Biochemist: The target is a DUF6673 domain-containing protein from Clostridium: MIKINGVEFEFDPFDADEVEKGEKELEKVARKLENPPKNLKSKSESIRYTVKCVGDFLNAVLGEDAAEKVFKGKANFRIAMKAFIEMKEEMVKQDIELEKYMENKLGKYSPNRLERRKNNFNKNKRR

The starting nanobody, numbered sequentially along its chain, is: EVQLVESGGGLVQAGGSLRLSCAASGFIFDLSLGYWYRQAPGKEREWVAAILTSGSTLYADSVKGRFTISRDNSKNTVYLQMNSLKPEDTAVYYCNVDAFTGNFTPRNYWGQGTQVTVSS

Structure prediction before any mutation:
């Protein structure tokens, strides 16, 4: 269970397919937010684009109703930013929980998951 | 425009303490995730601590109970208080943040690092 803007969703951090999808969709939405259409003419259009991108991300990862539940009918930029960063937070928490579980049960686990995710997040980068 | 500047590293005897600071600018700090990582010579960079937007903190088992991550939103700064230092804590320590910039782009940023050396 994870919580986004006060709404609970099912997400299994031990399921490889759910984890992989979460990672791929996060990279996808970050790229879309980094490269908005050049023809957005107003703050309102920019806000709606951001809300759409984050909403599509939430729907892809958490289920087709997720955006509606999180945004509650408001194309609100602050809700979009908060939802994105909270999803990132939940993925960080889940990576740490998985590492601890694996170390406790199997005695060893690779500690590079958080760094790998950050590197993927910045993939079209500049550094 | 985003900048992360670490400070507070240095040479300290085993059992000693250091406080690292990471001064940040150019992004929405109160919606950021703060992290510390470290890299010892010849080893992979490893995660040390995280501080969430709520203020909740998470630690690698190797530092839990000895290190404390904190943040001061009024100063746009993330801290790492390191107590009971051991020679194996010797590494370059990096500040890292997940944040939004002024053009609404979510980005991850690294500082340049600050050296911590713990002598026996």
């Amino acid at each position: 269970m994870i919580k986004i803007n006060g709404v609970e969703f099912e997400f299994d951090p031990f399921d490889a397919d759910e984890v992989e999808k979460g990672e791929k969709e996060l990279e996808k939405v970050a790229r879309k937010l980094e490269n908005p259409p050049k023809n957005l003419k107003s703050k309102s259009e920019s806000i709606r684009y951001t809300v759409k991108c984050v909403g599509d991300f939430l729907n892809a990862v958490l289920g087709e109703d997720a955006a509606e539940k999180v945004f509650k009918g408001k194309a609100n930029f602050r809700i979009a930013m908060k939802a994105f960063i909270e999803m990132k937070e939940e993925m960080v928490k889940q990576d740490i929980e998985l590492e601890k579980y694996m170390e406790n049960k199997l005695g060893k686990y690779s500690p590079n998951r958080l760094e790998r995710r950050k590197n993927n997040f910045n993939k079209n980068k500049r550094r | 425009e985003v900048q992360l500047v670490e400070s507070g590293g240095g040479l300290v005897q085993a059992g000693g303490s250091l406080r690292l600071s990471c001064a940040a600018s150019g992004f929405i700090f109160d919606l950021s995730l703060g992290y510390w990582y470290r890299q010892a010579p010849g080893k992979e960079r490893e995660w040390v601590a995280a501080i969430l937007t709520s203020g909740s903190t998470l630690y690698a088992d190797s530092v839990k109970g000895r290190f404390t991550i904190s943040r001061d939103n009024s100063k746009n700064t993330v801290y790492l208080q390191m107590n009971s230092l051991k020679p194996e804590d010797t590494a370059v320590y990096y500040c890292n943040v997940d944040a939004f910039t002024g053009n609404f782009t979510p980005r991850n940023y690294w500082g340049q690092g600050t050296q911590v050396t713990v002598s026996s």

Structural biologist: Every structure and outcome here is a computed prediction rather than a measurement.

Biochemist: In the first round, is L31A/Y35D likely to hurt the interaction?

Structural biologist: Yes, it is predicted to, so the start remains our baseline. In CDR1, Leu31 rests against target Met81, and Tyr35 against target Val92 and Lys118. Both changes remove packing surface, but the variant has no reliable pose, and I can't apportion the blame.

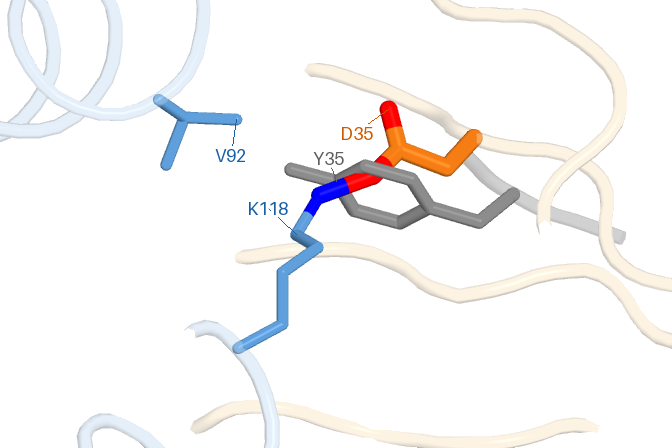
Y35D near target Val92 and Lys118, with the old side chain gray, the new one orange and target residues blue. These views use one predicted model apiece and draw its polar contacts as dashes; a bond that most other predictions lack is treated as absent in the text.

Biochemist: Should S54I/D98G be considered a downgrade?

Structural biologist: Yes, a large predicted downgrade, with no dependable pose. Binder Ser54 only grazes target Glu89, whereas Asp98 in CDR3 forms salt bridges with target Lys88 and Lys118. Losing that charge pairing seems the likelier cause, though it isn't tested alone.

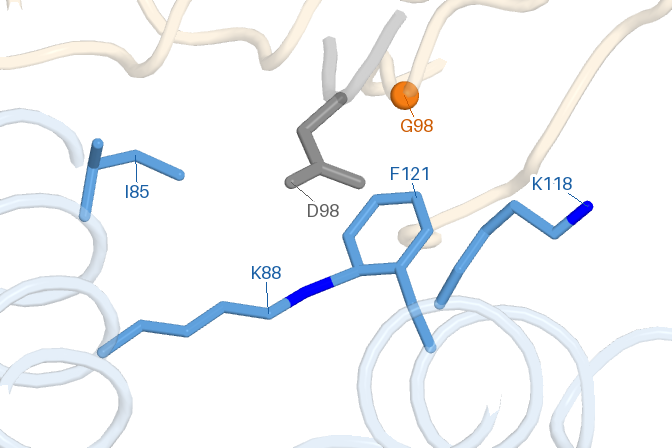
D98G with target Ile85, Lys88, Lys118 and Phe121.

Biochemist: Is L31F a stronger or weaker binder than the baseline?

Structural biologist: Neither; it is modelled about on par and isn't kept. The ring retains target Met81 and reaches Lys82, but extra bulk here apparently buys little.

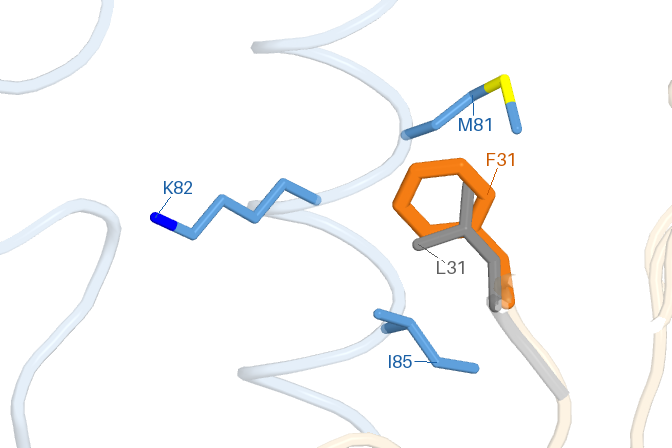
L31F with target Met81, Lys82 and Ile85.

Biochemist: What happens to affinity with F100T/F104S?

Structural biologist: Predicted affinity falls. In CDR3, Phe100 lies against target Met81 and Phe84, and Phe104 against target Phe77. Small polar side chains would cover this hydrophobic helix face poorly, although there is no trustworthy pose to confirm that.

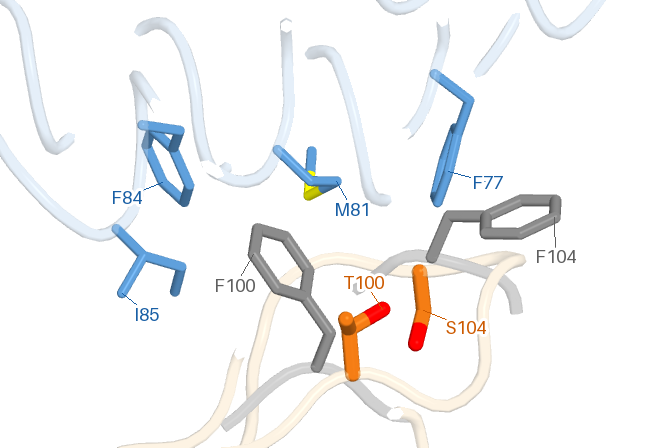
F100T/F104S with target Phe77, Met81, Phe84 and Ile85.

Biochemist: Suppose I say L31S/P106Y would impair recognition. True?

Structural biologist: Not true; predicted recognition improves greatly, and this becomes the baseline. Binder Ser31 still touches target Met81. In CDR3, Pro106 sat against target Leu33, Phe84 and Phe121. Tyrosine keeps the first two, adds target Glu34, hydrogen-bonds to target Lys88 and makes a backbone-to-backbone hydrogen bond with target Leu33. Binder Phe100 also gains packing, though binder Arg107 loses its salt bridge to target Glu34. The tyrosine plausibly drives the gain, but the changes come together.

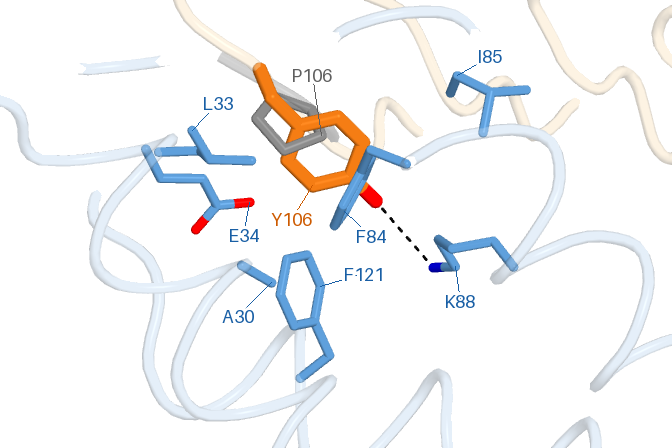
P106Y with target Leu33, Glu34, Phe84, Lys88 and Phe121.

Biochemist: Is L52P/Y106E a weaker or stronger partner?

Structural biologist: Much weaker, the prediction suggests, with no convincing pose. Leu52 in CDR2 lay along target Glu89 and Lys93, and proline may distort that loop. Glutamate at binder position 106 would put a charge beside the target's nonpolar Leu33 and Phe84.

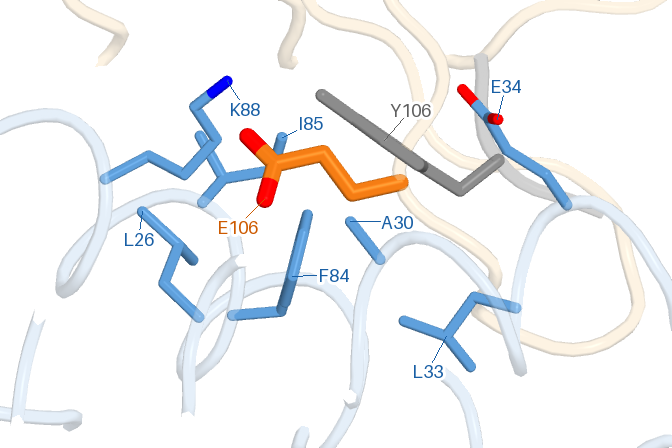
Y106E laid onto the earlier design's pose, with target Leu33, Glu34, Phe84 and Lys88.

Biochemist: Is Y106M alone likely to hurt?

Structural biologist: Yes, it is predicted to hurt badly. Methionine contacts target Leu33, Phe84 and Ile85, but the hydrogen bonds to target Lys88 and the Leu33 backbone are gone. Hydrophobic contact alone seems insufficient here.

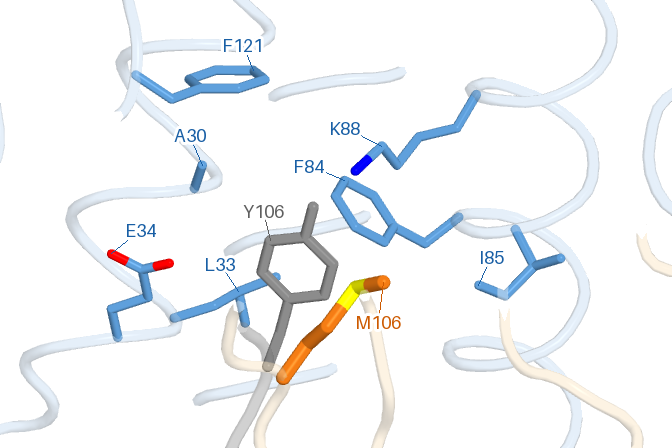
Y106M with target Leu33, Phe84, Ile85 and Lys88.

Biochemist: Would you call L33D/D98E a downgrade?

Structural biologist: Yes, a computed downgrade. The binder's own Leu33 nestles against target Ile85, Lys88 and Glu89. Aspartate gains a salt bridge to that lysine, but loses the isoleucine and sits near the like-charged glutamate. Binder Glu98 keeps both of Asp98's salt bridges, so I suspect position 33 more.

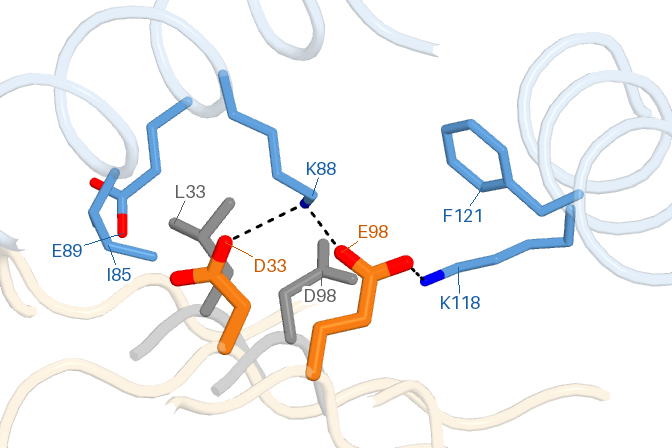
L33D/D98E with target Ile85, Lys88, Glu89 and Lys118.

Biochemist: Does Y59W/R107E bind more strongly or more weakly than the baseline?

Structural biologist: More weakly, as modelled. In CDR2, Trp59 makes a backbone hydrogen bond to target Lys100, which tyrosine only brushed. Binder Arg107 leaned on target Glu34, while glutamate finds no steady partner, perhaps through repulsion. The pose also shifts, blurring the cause.

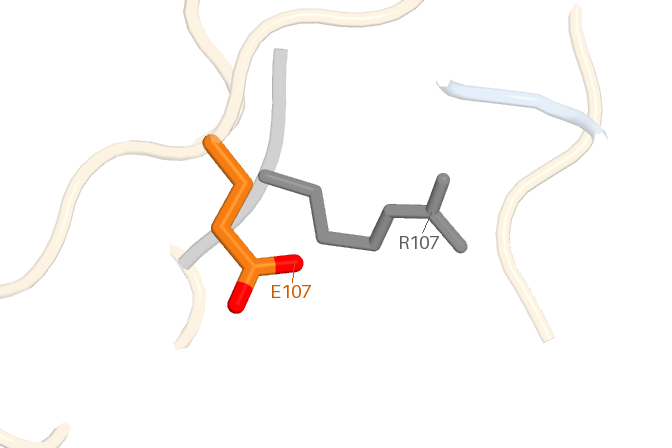
R107E, with the old binder laid onto the new pose and no target residue close enough to draw.

Biochemist: What does F100T/Y106L do to affinity?

Structural biologist: Expected affinity falls sharply, and no reliable pose emerges. Binder Phe100 by now spans target Leu33, Phe77, Met81, Phe84 and Ile85, probably too much surface for threonine. Leucine, meanwhile, lacks the hydroxyl that binder Tyr106 offers target Lys88.

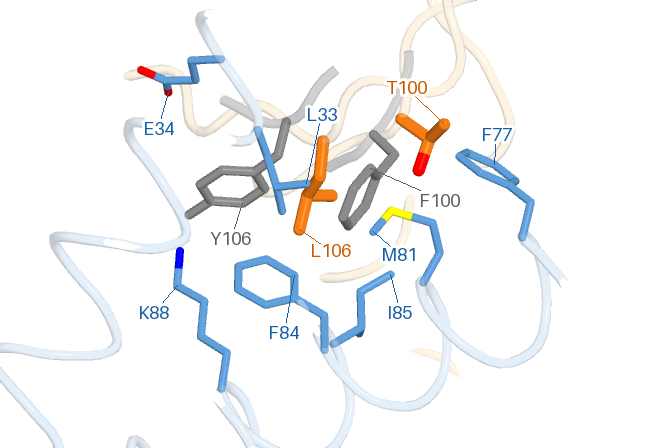
F100T/Y106L with target Leu33, Phe77, Met81, Phe84 and Lys88.

Biochemist: F104L would impair recognition. True?

Structural biologist: Not true; predicted recognition improves, giving a new baseline. Binder Phe104 touched target Lys43, Ser46, Ile47 and Phe77, with a backbone hydrogen bond to Thr50. Of these, leucine retains only Phe77, so the contacts don't explain the gain.

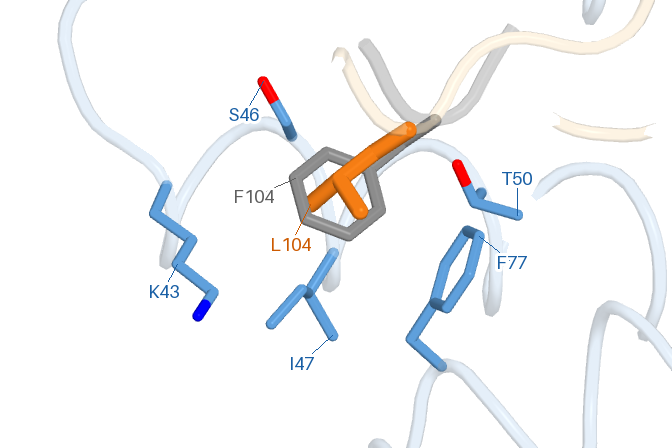
F104L with target Lys43, Ser46, Ile47, Thr50 and Phe77.

Biochemist: Is Y35V/Y106W a weaker or stronger partner?

Structural biologist: Far weaker, by prediction. Binder Tyr35 hardly reaches target Val92, and valine makes no steady contact. Binder Trp106 still covers target Ala30, Leu33 and Phe84, but loses both of the tyrosine's hydrogen bonds. That echoes the methionine result, although Val35 may contribute.

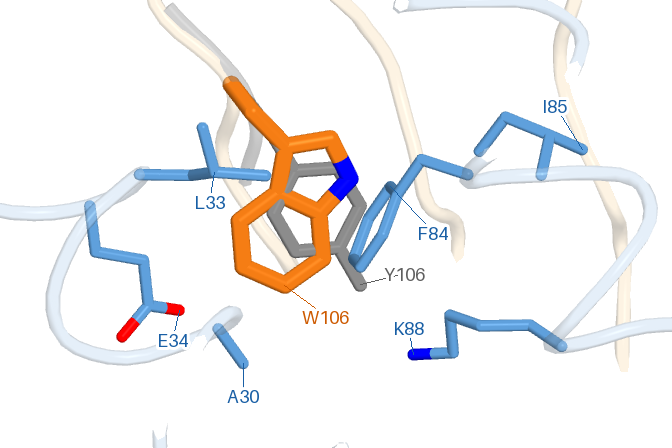
Y106W with target Ala30, Leu33, Glu34, Phe84 and Lys88.

Biochemist: Is A99G/G102D likely to hurt the interaction?

Structural biologist: No, it is predicted to help, and both changes join the baseline. Neither CDR3 position had a steady contact; now Gly99 just skims target Ile85, and Asp102 still has none. Elsewhere, binder Ile28 replaces binder Phe29 against target Phe77 and Met81, and binder Phe100 regains target Leu33, a contact lost with F104L. The benefit may be indirect, through loop shape.

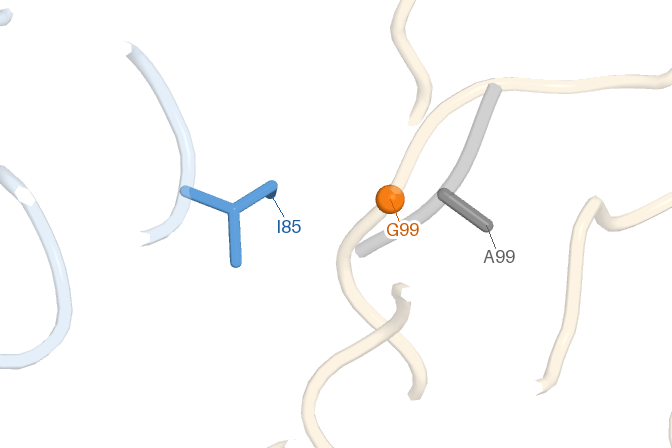
A99G with target Ile85.

Biochemist: Should S31E count as a downgrade?

Structural biologist: No, it is modelled as a lateral move, and we keep serine. Glutamate retains target Met81 and adds a salt bridge to target Lys82. The cost of pulling water from those charges may cancel their attraction.

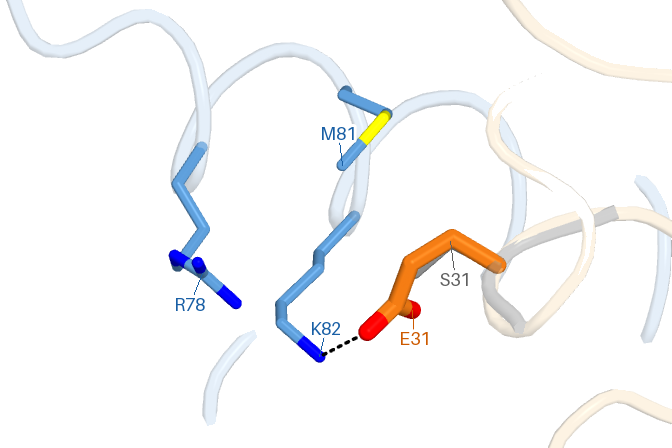
S31E with target Arg78, Met81 and Lys82.

Biochemist: Is L58G/F100H stronger or weaker than the baseline?

Structural biologist: Far weaker in the prediction, with a shifted pose. Glycine gives up most of the contact between Leu58 in CDR2 and target Ile96. Binder Phe100 covered target Leu33, Thr50, Phe77, Met81 and Phe84, while the more polar histidine holds only Phe77. Either loss could matter.

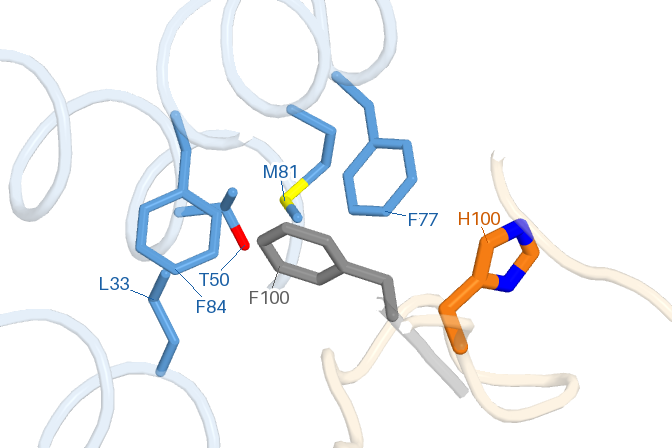
F100H with target Leu33, Thr50, Phe77, Met81 and Phe84.

Biochemist: What happens to affinity with Y109S?

Structural biologist: Computed affinity holds steady, and the baseline stays. Neither side chain at this CDR3 position makes a lasting target contact, which presumably explains the indifference.

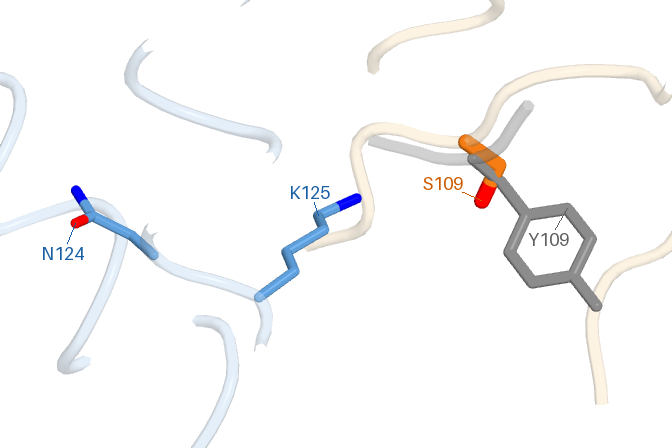
Y109S with target Asn124 and Lys125.

Biochemist: F100S would impair recognition. True?

Structural biologist: True, predicted recognition suffers severely. Serine still touches target Phe77 and Met81 but loses Leu33, Thr50 and Phe84, and the pose moves. This round isolates binder position 100, suggesting that its large nonpolar ring anchors the loop.

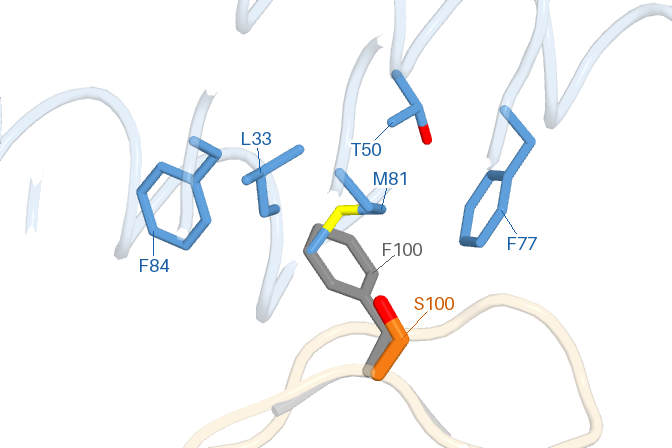
F100S with target Leu33, Thr50, Phe77, Met81 and Phe84.

Biochemist: Which design comes out best overall?

Structural biologist: The one carrying L31S/A99G/G102D/F104L/P106Y. It is predicted to bind far better than the start, with a confidently modelled interface: EVQLVESGGGLVQAGGSLRLSCAASGFIFDSSLGYWYRQAPGKEREWVAAILTSGSTLYADSVKGRFTISRDNSKNTVYLQMNSLKPEDTAVYYCNVDGFTDNLTYRNYWGQGTQVTVSS

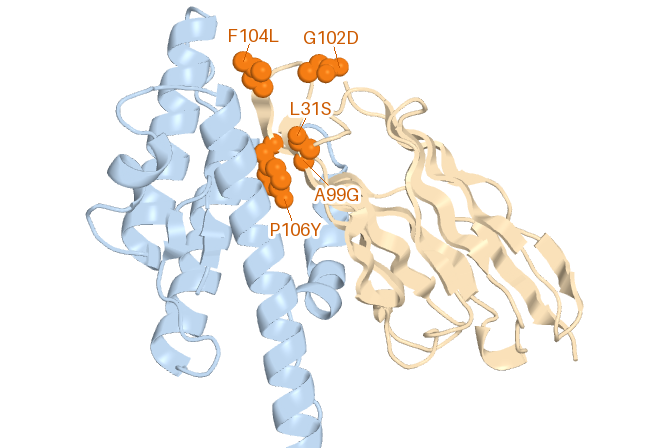
The whole final complex, with the target pale blue, the binder pale orange and side chains that differ from the start as orange spheres.

Biochemist: So what does this target want from a binder?

Structural biologist: The predictions favor two aromatic anchors in CDR3. Phe100 covers the hydrophobic patch around target Leu33, Phe77, Met81 and Phe84. Binder Tyr106 packs alongside while hydrogen-bonding to target Lys88 and the target's Leu33 backbone. The loop also fares better with leucine than phenylalanine at 104, and with Gly99 and Asp102 together.

On weaker evidence, from paired changes, they favor keeping an acid at binder position 98 for target Lys88, Arg107 beside target Glu34, and the binder's leucines at 33, 52 and 58 along the target helix from Ile85 to Ile96. Binder Thr53 hydrogen-bonds to target Glu89 but is untested.

They argue against small or polar residues at binder position 100, replacements for Tyr106 that sacrifice its hydrogen bonds, and probably an acid next to target Glu89. Binder positions 31 and 109 look tolerant, and neither extra bulk nor a salt bridge at 31 brings a predicted gain.